Mutational analysis of a minibinder against a Kordiimonadales flavin reductase

The target is a flavin reductase from Kordiimonadales.

Target sequence: MTISAEDFKQGMRRLGGAVNIVTAANEGVWAGLTATAVTSLSAEPPRLLACVNRQGATYDTISRGRKLAVNVLGVHHKDLAMRFAGMNGEPEDERFDGGDWSADTGCAPVLKDALVSFACDVENIMDVGSHGIVIGSIRSINVASGNPITPLCYVDGSWAQLTELL

Starting binder sequence: SDDEEARIFLANLMTEAIEALKNGKADEFLEKHGYKSMKSVAYTFFDAVDFLTQHGEDGEVTSEELLKLKEELQKEYDKSQ

The two are predicted to dock like this:
């Protein structure tokens, strides 16, 4: 017995998630994609993971450069999220023409106005079929100052925001 | 919805790309749509299909249809190399 593609999709839409742009660098070449499959792995040592499709420039760049960053998006980044997801058909190699990006030498680019950015060294990559689980050792964290904080989410096929419960 | 619009747009554009590859007209497709190479086309569409089929809602264009288009585009791209 196997789960149908329809059951899988209907279930995963409910899972939802905060929206990130995962970025990478290899010898000055940048790549990046929009992703929700990012989570904290451990605090000591400080680690996160990201699940990245192996068919693409971002995975190739992560594999070779061994650098990644996770850029947590706010609701004002919706168009940038669509750009890095490829939803508008904009060329993958022109993605960084949108957004305000910078990188220290030998580091993956970070979005200057992200809610938070995590700059990482790749510790390990576990290839699991269509995707790789990329383990990142967090080397720096830059948290945006100011309020309010309104994370961008994607759930049930829609861009969404979070609100506090009363 | 943005998802429905993206699915229709991508399905049409991927279908056009597939036909261009089959008919030896990749250069015409690239110039018409502003892509630098068929590799850039493939990377762009595969990212979009991955995102939409894991998170998006089926509509007039289903995830199964997008995945079939991705597979066909991959096949024709590989033949053209």
């Amino acid at each position: 017995m196997t789960i149908s593609a329809e059951d899988f999709k209907q279930g995963m839409r409910r899972l939802g998630g905060a929206v990130n742009i995962v970025t990478a660098a290899n010898e000055g070449v940048w790549a990046g994609l929009t992703a929700t499959a990012v989570t904290s792995l451990s605090a000591e040592p400080p680690r996160l993971l990201a699940c990245v499709n192996r068919q693409g420039a971002t995975y190739d760049t992560i594999s070779r450069g061994r650098k990644l960053a996770v850029n947590v998006l706010g609701v004002h980044h919706k168009d940038l999220a669509m750009r890095f997801a490829g939803m508008n058909g904009e060329p993958e190699d022109e993605r960084f023409d949108g957004g305000d990006w910078s990188a220290d030498t030998g580091c993956a680019p970070v979005l200057k106005d992200a809610l938070v950015s995590f700059a990482c060294d790749v510790e390990n990559i576990m290839d699991v079929g269509s995707h790789g689980i990329v383990i990142g050792s967090i080397r720096s964290i830059n948290v945006a100052s100011g309020n309010p904080i309104t994370p961008l989410c994607y759930v049930d096929g829609s861009w969404a925001q979070l609100t506090e419960l009363l | 919805s943005d998802d429905e619009e993206a699915r229709i747009f991508l399905a049409n554009l991927m279908t056009e790309a597939i036909e261009a590859l089959k008919n030896g007209k990749a250069d015409e497709f690239l110039e018409k749509h502003g892509y630098k190479s068929m590799k850039s086309v493939a990377y762009t569409f595969f990212d979009a299909v991955d995102f939409l089929t894991q998170h998006g809602e089926d509509g007039e264009v289903t995830s199964e249809e997008l995945l079939k288009l991705k597979e066909e585009l991959q096949k024709e791209y590989d033949k053209s190399q």

All structures and binding effects described here, however plausible, are computed and not measured.

1. The predicted affinity of the F9R/F46L mutant, set against the starting sequence, comes out ahead. In binder helix 1, Phe9 only rests against target Asn88, whereas arginine also hydrogen-bonds to it and to the target's Met87 backbone. In helix 3, Leu46 fits more closely against target Gln55 than phenylalanine does, although hydrogen bonds to target Gln55 and Asp60 disappear elsewhere. Neither mutation can be credited alone, and the pair passes into the parent sequence, the best design so far.

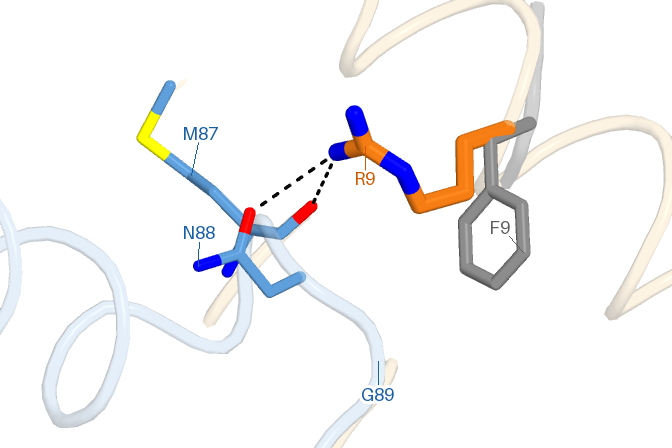
F9R beside target Met87 and Asn88, with the old side chain gray, the new one orange and target residues blue. In every panel, a dashed line is a polar contact in that particular model; the text counts only contacts that most of the models share.

2. The modelled affinity conferred by D3L/D47Y trails that of the parent sequence. Leu3, in binder helix 1, trades a hydrogen bond to target Tyr154 for wider nonpolar contact that includes target Met87 and Trp159. Tyr47, in helix 3, reaches the target's Ala85 and Thr34 backbone but gives up the salt bridge to target Arg95. The new contacts apparently do not repay the polar ones lost, and neither mutation is kept.

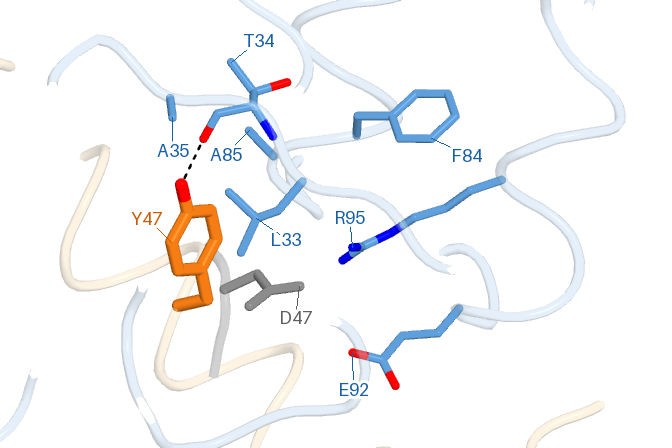
D47Y among target Leu33, Thr34, Ala85 and Arg95.

3. For the Y35Q/S40Y mutant, binding is predicted to be weaker than that of the parent sequence. In a binder loop, Gln35 still touches target Pro91 but lacks tyrosine's hydrogen bond to the target's Gly89 backbone. In helix 3, Tyr40 merely leans on target Asp93, to which serine hydrogen-bonds. Either loss could loosen the hold on this target loop, and both mutations are dropped.

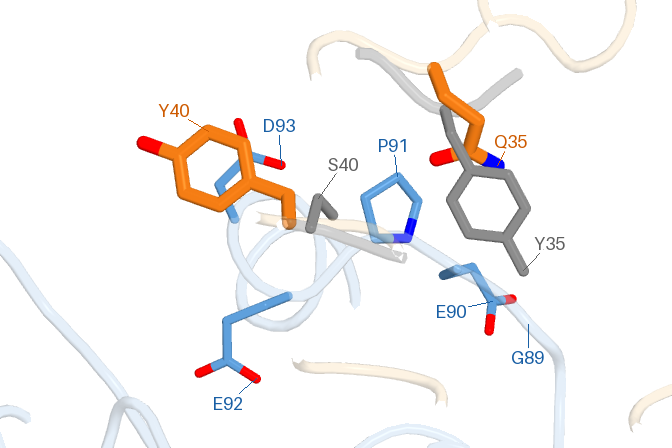
Y35Q/S40Y along target residues Gly89 to Asp93.

4. Set against the parent sequence, the D47A mutant comes out behind in computed affinity. Binder Asp47 contacts target Leu33 and pairs with target Arg95, while the short, uncharged alanine only grazes target Ala85 and Arg95. Because this mutation stands alone, it suggests that a carboxylate facing the arginine matters. Aspartate stays.

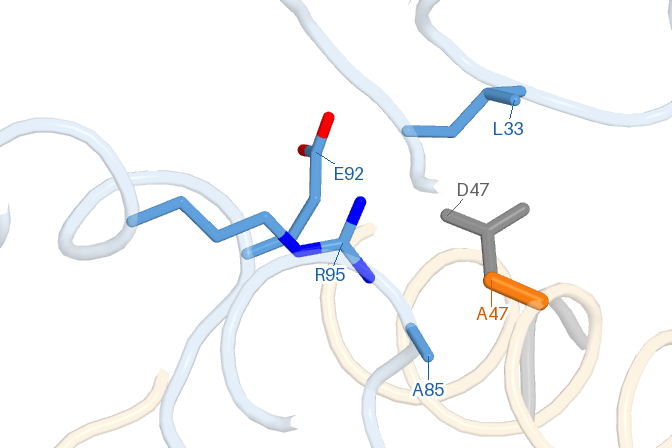
D47A near target Leu33, Ala85 and Arg95.

5. The predicted affinity conferred by D50L/F51M falls far below that of the parent sequence. In binder helix 3, Leu50 touches target Asn53 but cannot hydrogen-bond to it as aspartate does. Met51 keeps phenylalanine's contacts with target Tyr154 and Trp159 but loses target Met87, and binder His55 loses its bond to target Thr36. A flexible chain may fill this aromatic site less well than a ring, though the blame cannot be divided between the mutations. Both are discarded.

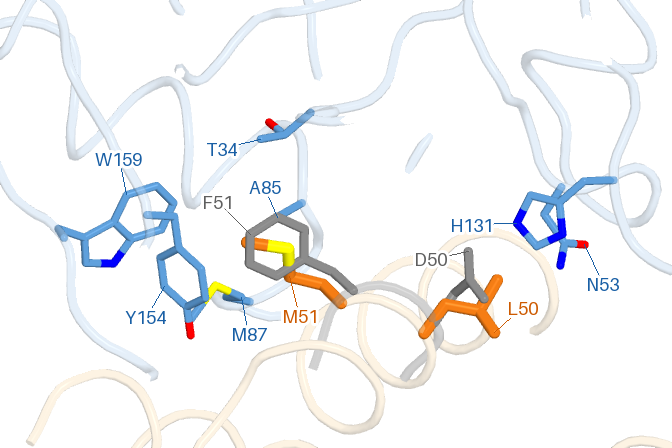
D50L/F51M with target Asn53, Met87, Tyr154 and Trp159.

6. For the L10Q mutant, modelled binding is on par with that of the parent sequence. Leu10, in binder helix 1, skims the target loop around Gly86, and glutamine adds a hydrogen bond to that residue's backbone. The gain may be offset along the helix, where binder Asp2, Asp3 and Ala6 lose interactions with target Lys78, Tyr154 and Met87, respectively. The mutation is not adopted.

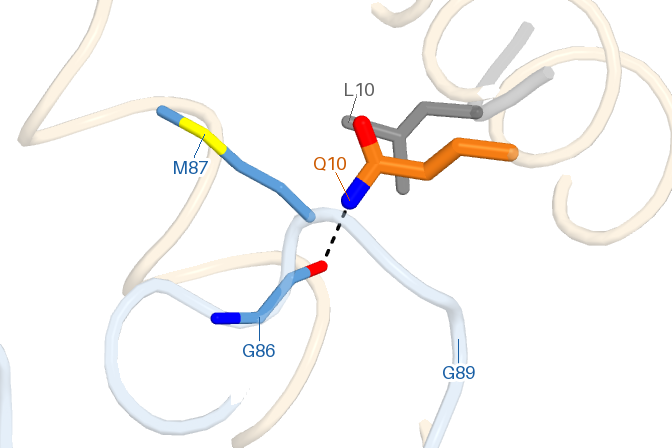
L10Q facing target Gly86, Met87 and Gly89.

7. The expected affinity of the D3E/L46F mutant, compared with the parent sequence, comes out about even. Binder Glu3 preserves the hydrogen bond to target Tyr154, so either acid seems able to serve. Restoring binder Phe46 loosens contact with target Gln55, while binder Gln74 regains its hydrogen bond to that residue. The parent sequence is unchanged.

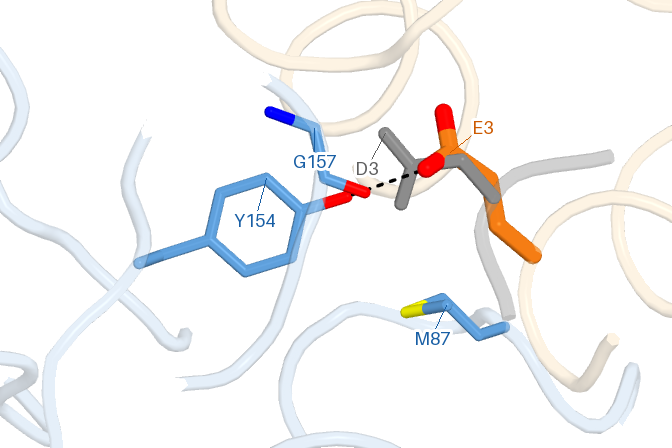
D3E beside target Met87, Tyr154 and Gly157.

8. The affinity computed for T44H trails that of the parent sequence. Thr44, in binder helix 3, lies against target Gly89 and hydrogen-bonds to the target's Glu92 backbone. Histidine bonds instead to the backbone of target Gly86 and Glu90, and binder Tyr43 loses contact with target Glu92. The compact threonine probably fits this loop better despite histidine's new bonds, and it is retained.

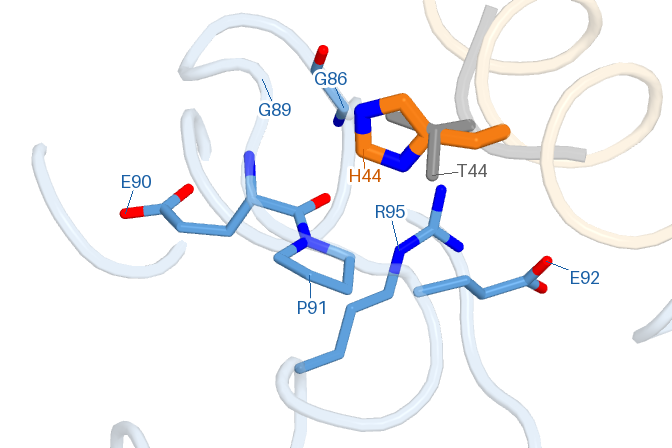
T44H among target Gly86, Gly89, Glu90 and Glu92.

9. In the R9I mutant, predicted binding is comparable to that of the parent sequence. Isoleucine forfeits the hydrogen bonds from binder Arg9 to target Met87 and Asn88 and scarcely reaches the latter. Those bonds therefore seem to add little, which cautions against attributing the first mutant's gain to them. Arginine remains in place.

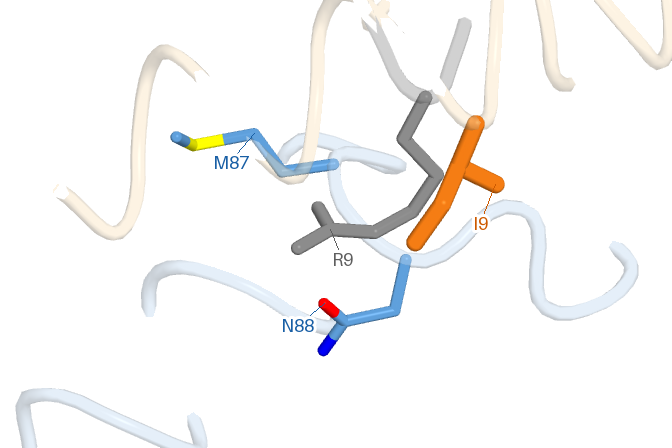
R9I next to target Met87 and Asn88.

10. Set against the parent sequence, the H55Q/D58Y mutant comes out roughly level in modelled affinity. Gln55, at the end of binder helix 3, stays against target Tyr154 without histidine's hydrogen bond to target Thr36. In the following loop, Tyr58 exchanges a salt bridge to target Lys9 for contact with target Glu6 and Gln10. The lost interactions may be minor or compensated, and neither mutation is carried forward.

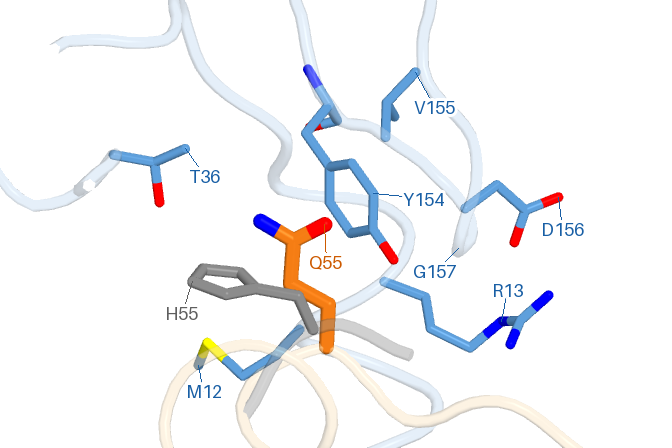
H55Q with target Arg13, Thr36 and Tyr154.

11. The predicted affinity conferred by T44H/F51W falls short of that of the parent sequence. Binder Trp51 keeps phenylalanine's partners and extends to target Thr34, Ala35, Thr36 and Ala85, while binder His44 again loses the bond to the target's Glu92 backbone. Since T44H is unfavorable alone, tryptophan is not shown to be harmful, but its broader contact does not rescue the pair. Both are set aside.

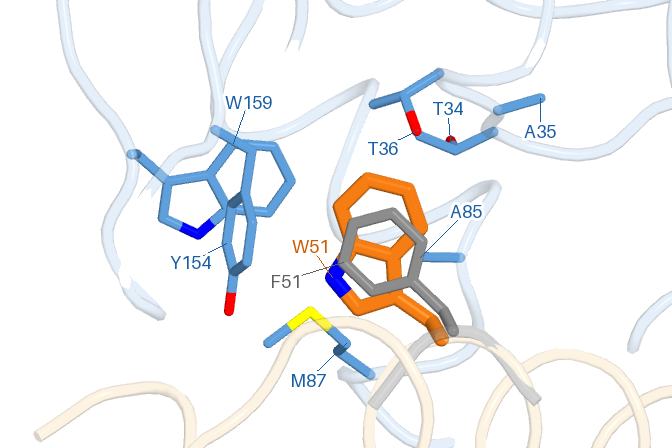
F51W surrounded by target Thr34, Thr36, Ala85, Met87, Tyr154 and Trp159.

12. For the L10I mutant, binding is predicted to be stronger than that of the parent sequence. Both isomers only brush target Gly86, Met87 and Gly89, so direct contacts do not explain the gain. Elsewhere, binder Phe51 gains contact with target Ala85, while binder Arg9 loses its bond to target Asn88 and binder Asp47 parts from target Leu33. The β-branched side chain may subtly reseat the binder. Ile10 joins the parent sequence.

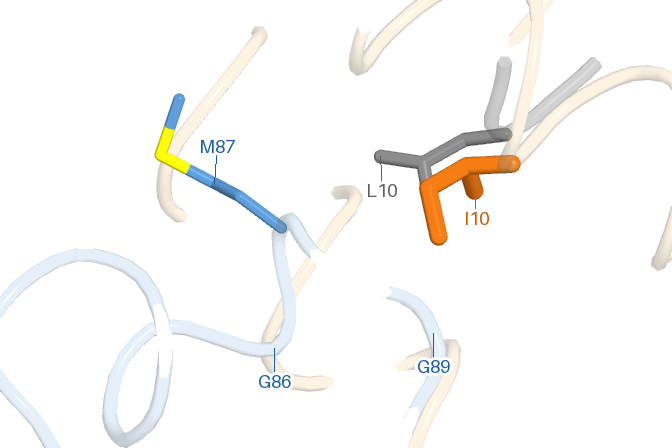
L10I opposite target Gly86, Met87 and Gly89.

13. The computed affinity of the H55F mutant, set against the updated parent sequence, comes out about even. Binder His55 here makes backbone hydrogen bonds with target Arg13 and Gly157. Phenylalanine loses these but keeps contact with target Tyr154 and adds target Met12, so nonpolar packing plausibly balances the loss. Histidine is kept.

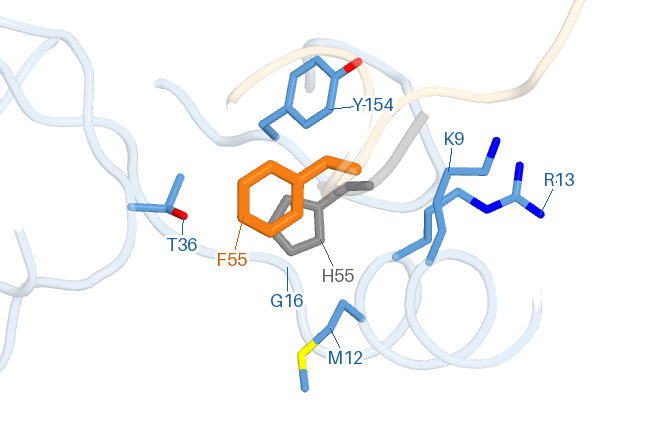
H55F near target Met12, Arg13 and Tyr154.

14. The affinity expected from A6E trails that of the parent sequence. Ala6, in binder helix 1, sits against target Met87. Glutamate lies against target Met82 instead, and binder Asp2 loses both that methionine and its salt bridge to target Lys78. A long, charged side chain seems to disturb a nonpolar spot suited to a methyl group, and the mutation is rejected.

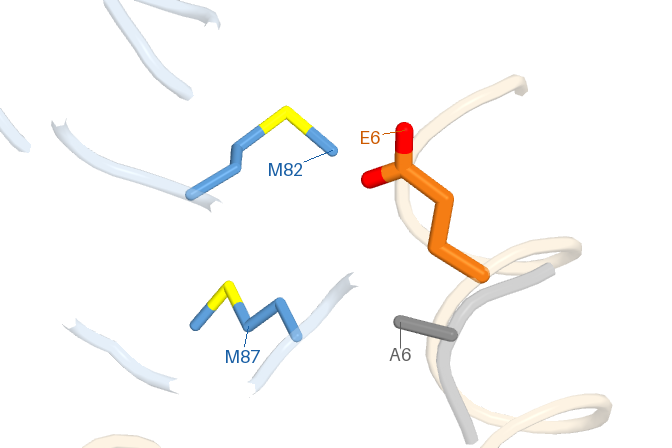
A6E beside target Met82 and Met87.

15. For the G56S/S63D mutant, modelled binding is stronger than that of the parent sequence. Binder Gly56, in a loop, and Ser63, in helix 4, make only glancing contact with target Lys9. Ser56 now engages that lysine through a backbone hydrogen bond, and Asp63 forms a salt bridge with it. Binder Asp58 surrenders its own bridge to the lysine but also escapes the like charge of target Glu6. Better charge pairing may explain the gain, though neither mutation is isolated. Both enter the parent sequence.

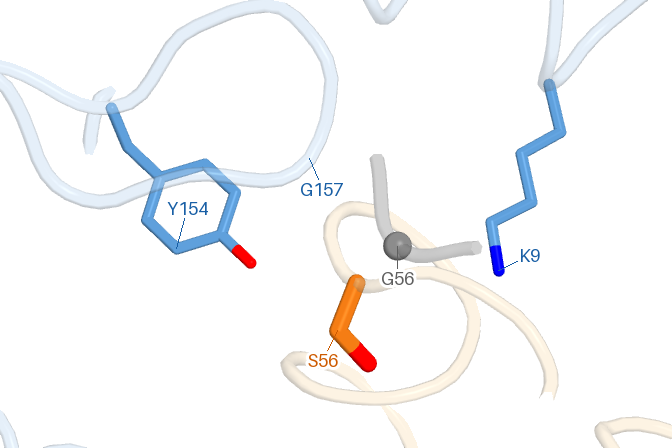
G56S with target Lys9, Tyr154 and Gly157.

16. Compared with this parent sequence, the L46F mutant comes out about even in predicted affinity. Either side chain rests on target Gln55. Among other shifts, binder Tyr43 gains a hydrogen bond to target Asp60 as binder Asp50 loses its bond to target Asn53. The position appears to accept either hydrophobic residue, and leucine stays.

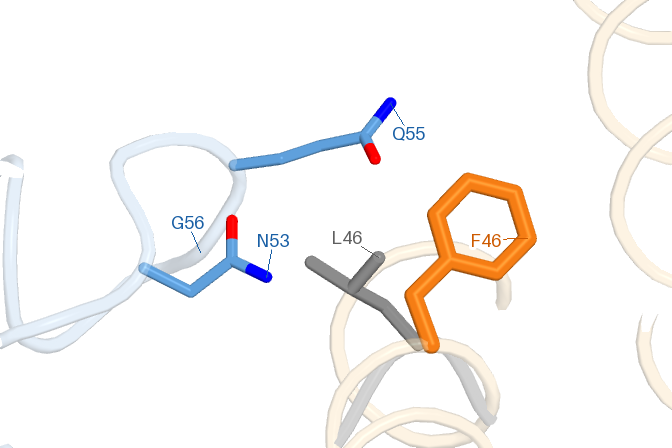
L46F alongside target Asn53, Gln55 and Gly56.

17. The computed affinity conferred by S56P trails that of the parent sequence. Proline touches target Lys9 and Met12 but lacks serine's backbone hydrogen bond to the lysine, and binder Asp3 loses its bond to target Trp159. The rigid ring may deny the binder loop the shape it takes with serine, which is retained.

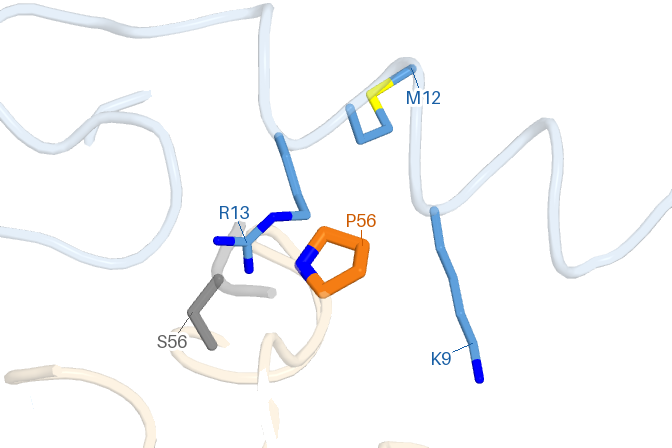
S56P near target Lys9, Met12 and Arg13, with the old binder laid onto the new pose.

The best design overall is mutant 15, which carries F9R/L10I/F46L/G56S/S63D. It is predicted to bind far better than the starting sequence, and its interface is modelled with confidence.

Final binder sequence: SDDEEARIRIANLMTEAIEALKNGKADEFLEKHGYKSMKSVAYTFLDAVDFLTQHSEDGEVTDEELLKLKEELQKEYDKSQ

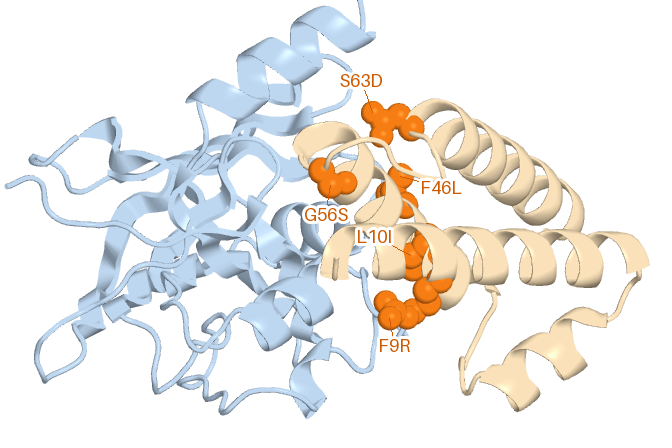
The final complex, with the target pale blue, the binder pale orange and side chains that differ from the start as orange spheres.

The predictions favor an interface carried by binder helix 3, with an acid at position 47 facing target Arg95 and a compact threonine at 44 against the target loop around Gly89. Binder Asp50, bonded to target Asn53, and the aromatic Phe51, among target Met87, Tyr154 and Trp159, are supported as a pair, as are the hydrogen-bonding hydroxyls of binder Tyr35 and Ser40. Helix 1 does best with a small residue at 6 and isoleucine at 10, while binder Ser56 and Asp63 together suit target Lys9. Binder positions 9, 46 and 55 are more tolerant. The predictions argue against removing the charge at 47, against glutamate at 6, histidine at 44 or proline at 56, and most strongly against replacing Asp50 and Phe51 together with flexible nonpolar side chains.